# Substitutions in a minibinder against a 5'-3' exonuclease domain

The target is the 5'-3' exonuclease domain of the 5'-3' exonuclease from Buchnera aphidicola subsp. Schizaphis graminum. The site is a largely hydrophobic helical surface bordered by charged residues and loops.

Target sequence: IYPKEFIDLLALMGDSSDNIPGVPKIGIKTALFLLKKFSNIKNIYNNIEKIQSLPFRNAKNAAIQLKNYKKTAFLSYQLAKIKLDVPINITSEEITLKK

Starting minibinder, 81 residues: SEALDLLKDMIRRIGLTGAEEPVREFEKAVNERDAFTMTLVVSLVIRMIAKQYASQGRDLAKSPDAEEVLRYHERLMRLIQ

Here is the predicted structure of the unmutated complex.
Amino acid sequence: IYPKEFIDLLALMGDSSDNIPGVPKIGIKTALFLLKKFSNIKNIYNNIEKIQSLPFRNAKNAAIQLKNYKKTAFLSYQLAKIKLDVPINITSEEITLKK
Amino acid sequence: SEALDLLKDMIRRIGLTGAEEPVREFEKAVNERDAFTMTLVVSLVIRMIAKQYASQGRDLAKSPDAEEVLRYHERLMRLIQ
């Protein structure tokens, strides 16, 4: 059910109901923009210095939040990965466990 | 659009609350022909459904609604391509 970039989406925007903190002030809109541009959180952080000049609202603040909360973002990635691995084993693009 | 109507129908039929922002992002993605964003938002909405069930002490995977959600997902993915 989940594309591979969905873990990265949760890592950025967080999910308080699963105790996935995400990056503060990064909501669904900003997270979707960044993933469309860079594909995953690894690439986002490899291009961190470019983010402040991107054409979306509050790009400078988003860059600051991403820089300040890098450890939290990758922790959130691991938390989201654990949560998705338990309930769902299918991706549209990967050969994974059965579904 | 057909995809937007289908997503809204799933939300309504399941009784998911709080999906207003994801729906707005989906509509924008439909208008931009942005299949990447459309796919991510569908996954997010389905996860929101599962979380709403969990908040009620229910497990979506063990509910008869799980099959219906999977059918919506399959239909949505065909429309998004």

Binder helix 3 lies across the site. Its F36 meets target E5, L35 and K36, its L40 and L44 pack around target F6, and its R47 and K51 reach target D15 and D18. Binder helix 2 runs beside target I28, and helix 4 meets target I1.

All structures and changes in binding described here are predictions rather than measurements. Each mutant is made from, and compared with, the current lead, which at first is the starting design.

## Mutant 1: K51→T

The short version for K51→T: likely no change in binding. On binder helix 3, K51 forms salt bridges with target D15 and D18 and a hydrogen bond with S17. The shorter, neutral threonine only grazes S17. The binder shifts, however, and new contacts, including a salt bridge from its R47 to target E94, may offset the loss. K51 stays.

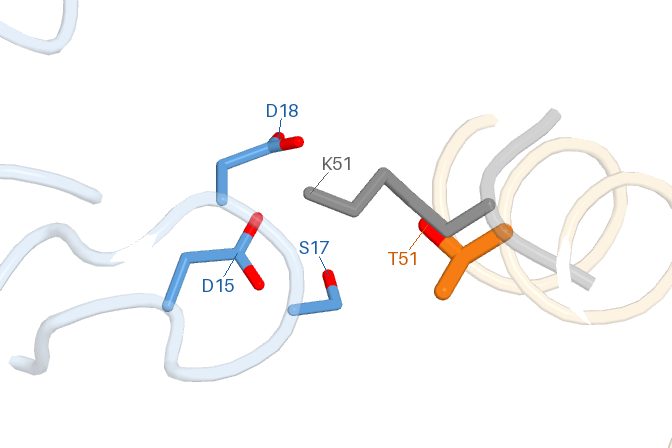
K51→T, with the old side chain in gray, the new one in orange, and target D15, S17 and D18 in blue. Throughout, dashed lines are the polar contacts of just the one model drawn; the description keeps to bonds found in a majority of the models.

## Mutant 2: F36→I

Introducing F36→I should make binding weaker. The phenylalanine on binder helix 3 rests against target E5, L35 and K36, whereas the mutant cannot be placed reliably on the target. Isoleucine is also hydrophobic, so the broad, flat shape of the ring probably matters. F36 is retained.

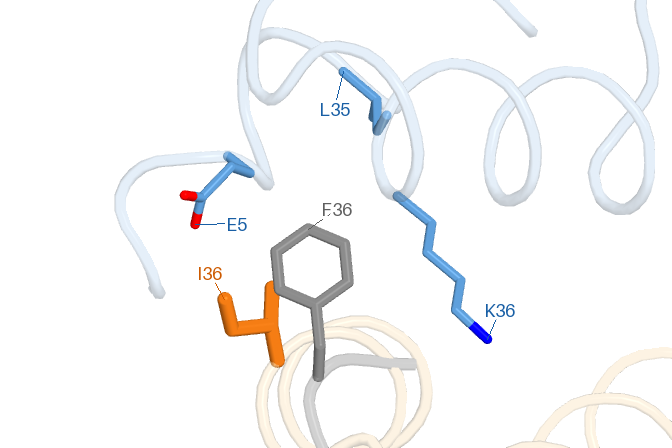
F36→I beside target E5, L35 and K36.

## Mutant 3: H73→M

Our model estimates that H73→M does not change binding. The histidine on binder helix 4 contacts target I1, while methionine, in a shifted pose, meets target I88 instead. Exchanging one nonpolar partner for another may be an even trade, and the current lead stands.

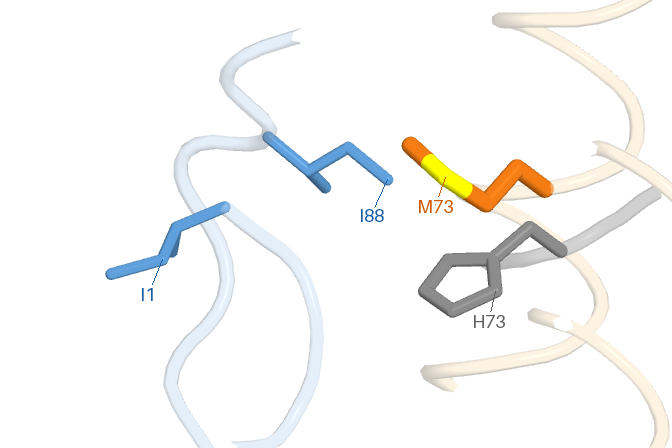
H73→M with target I1 and I88.

## Mutant 4: T39→E

For T39→E, the likely result is unchanged binding. Threonine and glutamate at this helix 3 position both lie against target P3. Proline offers the new carboxylate no charged partner, and the contacts that appear elsewhere bring no evident net benefit. The binder keeps T39.

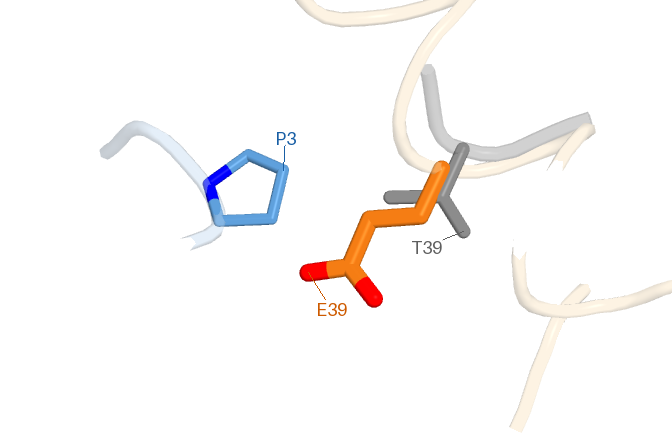
T39→E next to target P3.

## Mutant 5: K28→D

Adding K28→D to the binder should leave binding no different. K28 on binder helix 2 sits near target K29, a potentially repulsive pairing. Aspartate removes the like charge but makes no lasting contact of its own. The repulsion may be mild, as it often is between flexible, solvated lysines. The substitution is set aside.

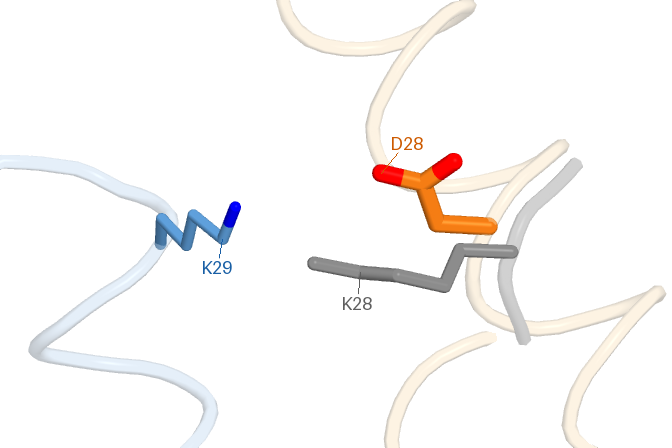
K28→D with target K29.

## Mutant 6: F36→M

Our model estimates that F36→M diminishes binding. Methionine preserves the contacts with target E5 and L35 but loses the one with K36. A slender, flexible chain probably covers this patch less well than a rigid ring, and F36 remains.

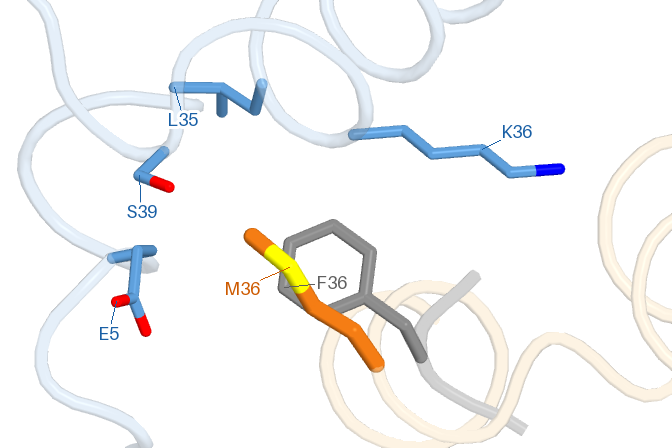
F36→M among target E5, L35, K36 and S39.

## Mutant 7: F36→E

The short version for F36→E: likely worse binding. No dependable bound arrangement emerges, so the explanation rests on chemistry. Glutamate gives up the ring's packing on target L35 and would bring a negative charge near target E5, which may outweigh any attraction to target K36. The current lead is unchanged.

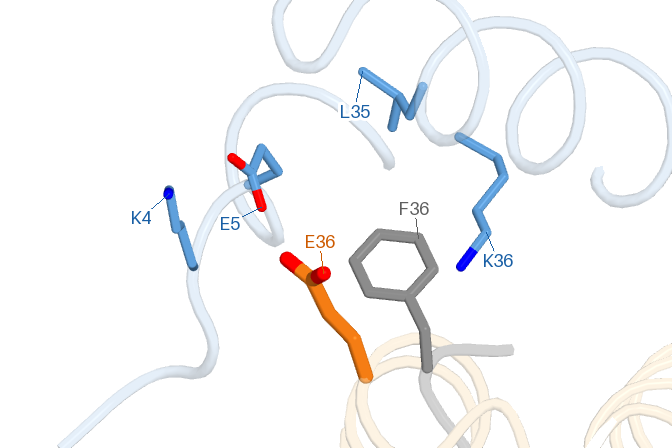
F36→E with target K4, E5, L35 and K36.

## Mutant 8: L70→I

With L70→I, binding should be much the same. Neither isomer at this helix 4 position keeps a consistent contact with the target. Elsewhere, binder K51 loses its salt bridge to target D18 while gaining packing against D15, with little apparent consequence. L70 stays.

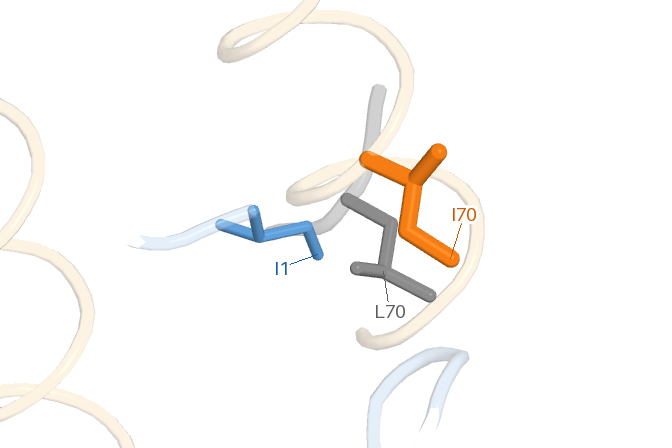
L70→I shown with target I1.

## Mutant 9: D34→W

Our model estimates that D34→W leaves binding about where it was. D34, in a binder loop, both packs against target K36 and forms a salt bridge with it. Tryptophan keeps only the packing. Its large ring may recover against the lysine's hydrocarbon chain what is lost in charge pairing, although other contacts also rearrange. D34 is kept.

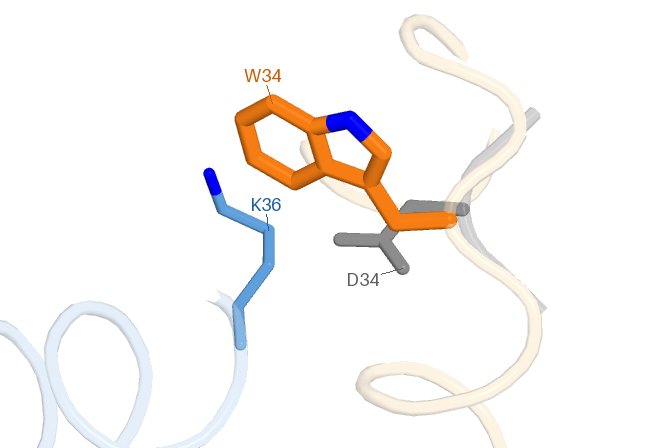
D34→W beside target K36.

## Mutant 10: H73→V

In brief, H73→V likely makes no difference to binding. The smaller valine gives up the histidine's contact with target I1 and finds no regular partner. Together with H73→M, this suggests that the histidine contributes little at the edge of the site. The current lead stands.

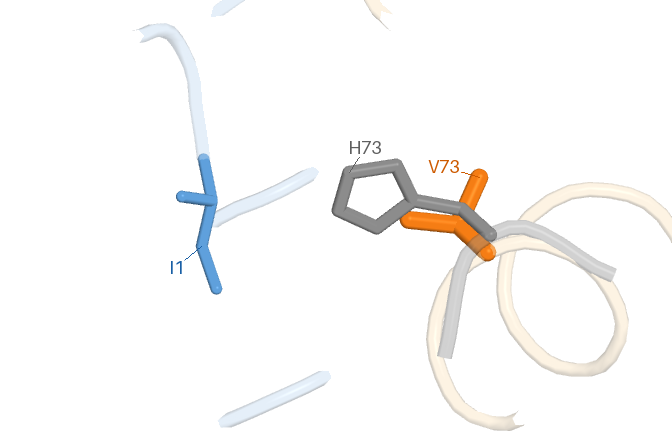
H73→V with target I1.

## Mutant 11: E21→I

Introducing E21→I should make binding neither tighter nor weaker. Glutamate on binder helix 2 already lies against target I28, and isoleucine does the same. A hydrophobic side chain looks a natural match, but the glutamate's methylene groups may supply what packing is useful here. E21 remains.

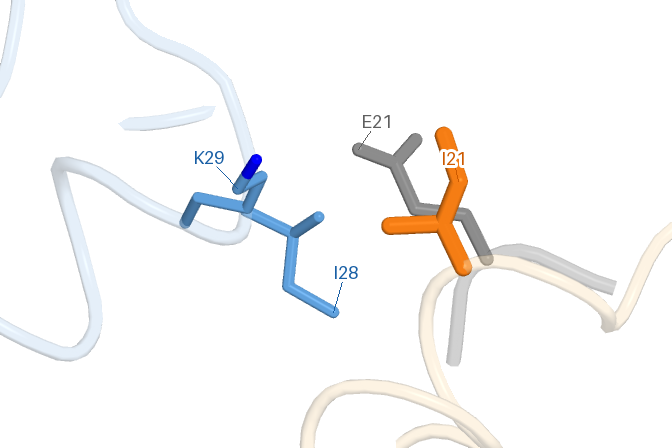
E21→I near target I28 and K29.

## Mutant 12: T37→S

Our model estimates that T37→S boosts binding slightly. Both residues, on binder helix 3, contact target L32, and serine differs only in lacking a methyl group. The contacts do not explain the small gain, though a smaller residue may fit more comfortably in a close space. This mutant becomes the current lead, and S37 is carried forward.

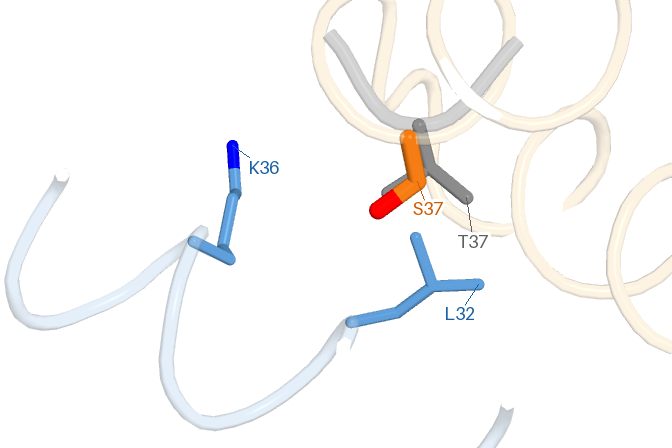
T37→S with target L32 and K36.

## Mutant 13: E21→V

The short version for E21→V: likely no change in binding. Valine only brushes target I28, against which glutamate packs, while binder D59 gains a hydrogen bond to target N89. As with isoleucine, a branched nonpolar residue brings no advantage, suggesting a tolerant position. Valine is not adopted.

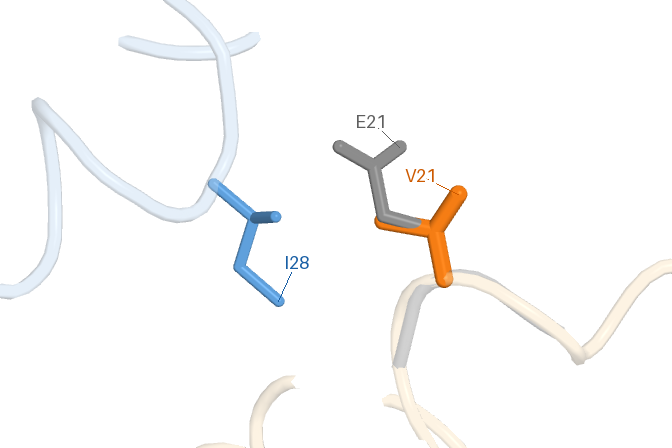
E21→V beside target I28, with the old binder laid onto the new pose.

## Mutant 14: F36→T

Adding F36→T to the current lead should weaken binding. The ring that covers target E5, L35 and K36 is gone, and the mutant's position on the target becomes uncertain. Threonine is probably too short to span this patch, and its hydroxyl is a poor match for leucine. F36 stays.

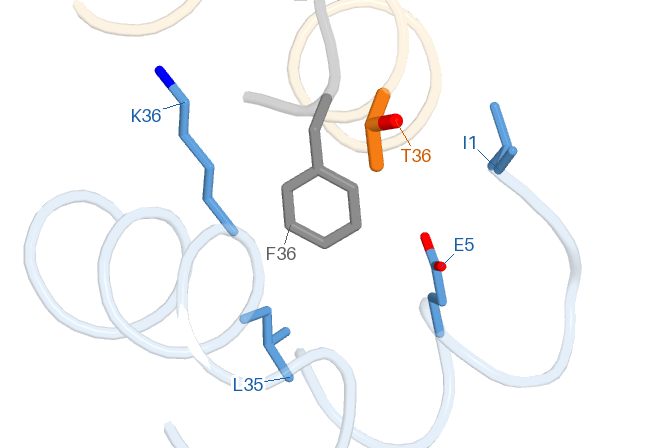
F36→T with target I1, E5, L35 and K36.

## Mutant 15: F36→Y

Our model estimates that F36→Y reduces binding. Tyrosine still meets target E5, L35 and K36, but the binder moves and its H73 loses contact with target I1. An aromatic ring alone therefore seems insufficient, perhaps because the added hydroxyl cannot be accommodated without disturbing the fit. The current lead keeps phenylalanine.

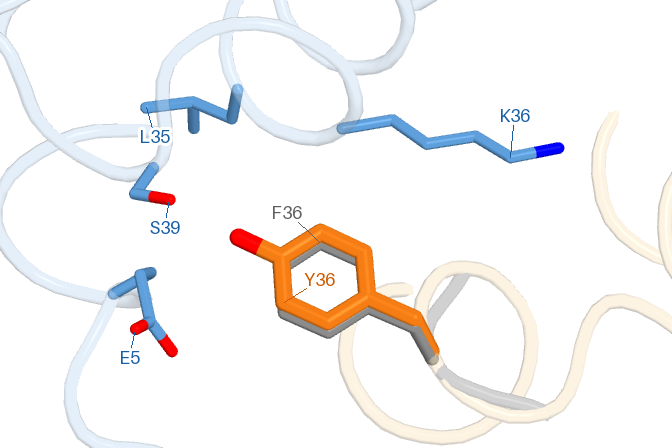
F36→Y with target E5, L35, K36 and S39, the old binder superimposed on the new pose.

## Mutant 16: F36→I in the S37 background

For F36→I, now alongside binder S37, the likely result is worse binding. As before, removing the ring from target E5, L35 and K36 leaves no trustworthy pose. The neighboring serine does not appear to relax the preference for phenylalanine, which is retained.

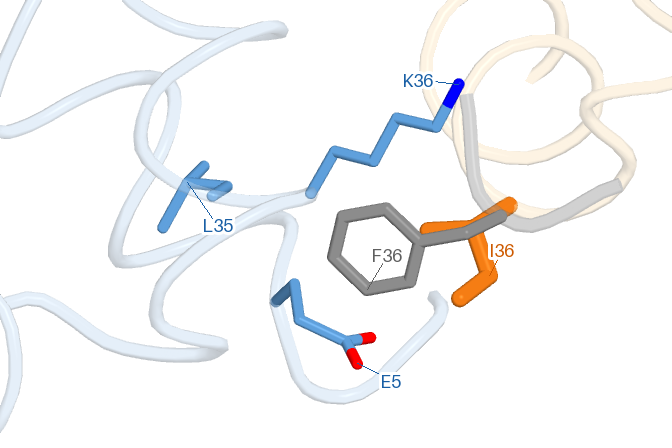
F36→I shown against target E5, L35 and K36.

## Mutant 17: R47→Y

Adding R47→Y to the binder should make binding tighter. Arginine on helix 3 packs against target F6 and L10 and forms salt bridges with D15 and D18. Tyrosine keeps that packing, extends it to target D15 and L84, and hydrogen bonds to the same aspartates.

This part of the target sets a nonpolar surface beside an acidic loop. Tyrosine plausibly suits it because the ring covers the former while the hydroxyl reaches the latter. The mutant, carrying S37 and Y47, becomes the current lead.

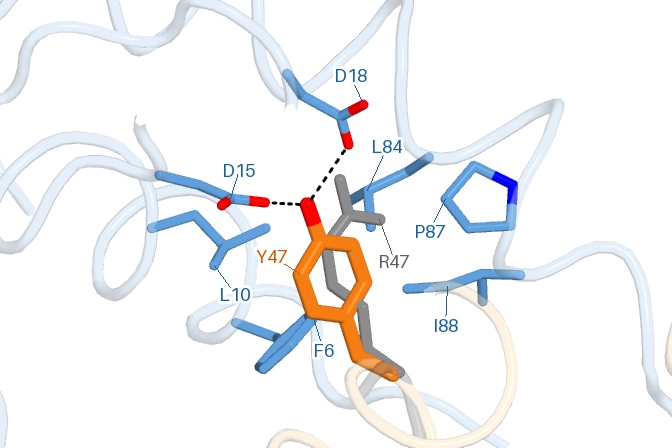
R47→Y among target F6, L10, D15, D18, L84, P87 and I88, with the old binder laid onto the new pose.

## Mutant 18: S37→F

Our model estimates that S37→F greatly diminishes binding. Serine sits against target L32, but with phenylalanine no convincing complex emerges. Serine is slightly preferred to threonine and strongly preferred to phenylalanine, an order that suggests little room here despite the hydrophobic partner. S37 is kept.

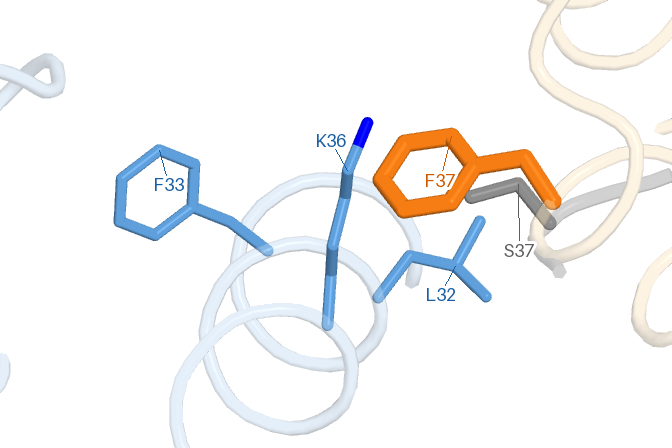
S37→F with target L32, F33 and K36.

## Mutant 19: A66→Y

The short version for A66→Y: likely much better binding. Alanine on binder helix 4 has no persistent target contact. Tyrosine just reaches target I1, and binder L70 now packs against that residue too. The ring may help helix 4 settle around the start of the target chain, but such modest changes do not fully explain so large a predicted gain. Y66 joins the current lead.

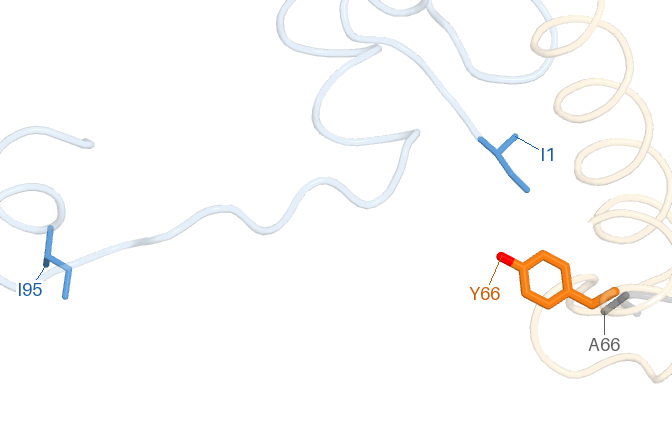
A66→Y with target I1 and I95.

## The final design: T37→S + R47→Y + A66→Y

The best design overall carries T37→S + R47→Y + A66→Y. It is predicted to bind far better than the starting design, and its interface is modelled with confidence.

Final sequence: SEALDLLKDMIRRIGLTGAEEPVREFEKAVNERDAFSMTLVVSLVIYMIAKQYASQGRDLAKSPDYEEVLRYHERLMRLIQ

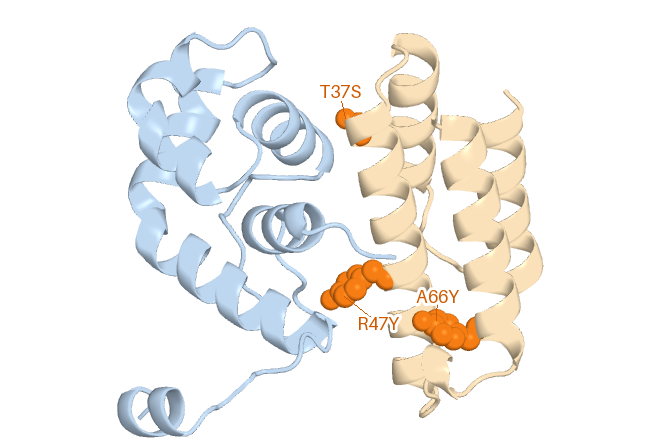
The whole final complex, with the target in pale blue, the binder in pale orange and the side chains that differ from the start as orange spheres.

## What this target wants from a binder

The predictions favor an interface carried by binder helix 3. Position 36 prefers phenylalanine against target E5, L35 and K36. Position 37 favors a small residue beside target L32, and position 47 does better with tyrosine than arginine, combining packing on target F6, L10 and L84 with hydrogen bonds to D15 and D18. Binder L40, S43 and L44 cover the center around target F6, although no substitution tests them.

On binder helix 4, the predictions favor tyrosine at position 66, near target I1. Binder positions 21, 28, 34, 39, 51, 70 and 73 tolerate the substitutions tried, so neither removing a salt bridge nor adding a hydrophobic residue necessarily alters computed binding. The changes to avoid are a bulky side chain at position 37 and replacement of F36, even by a residue as similar as tyrosine.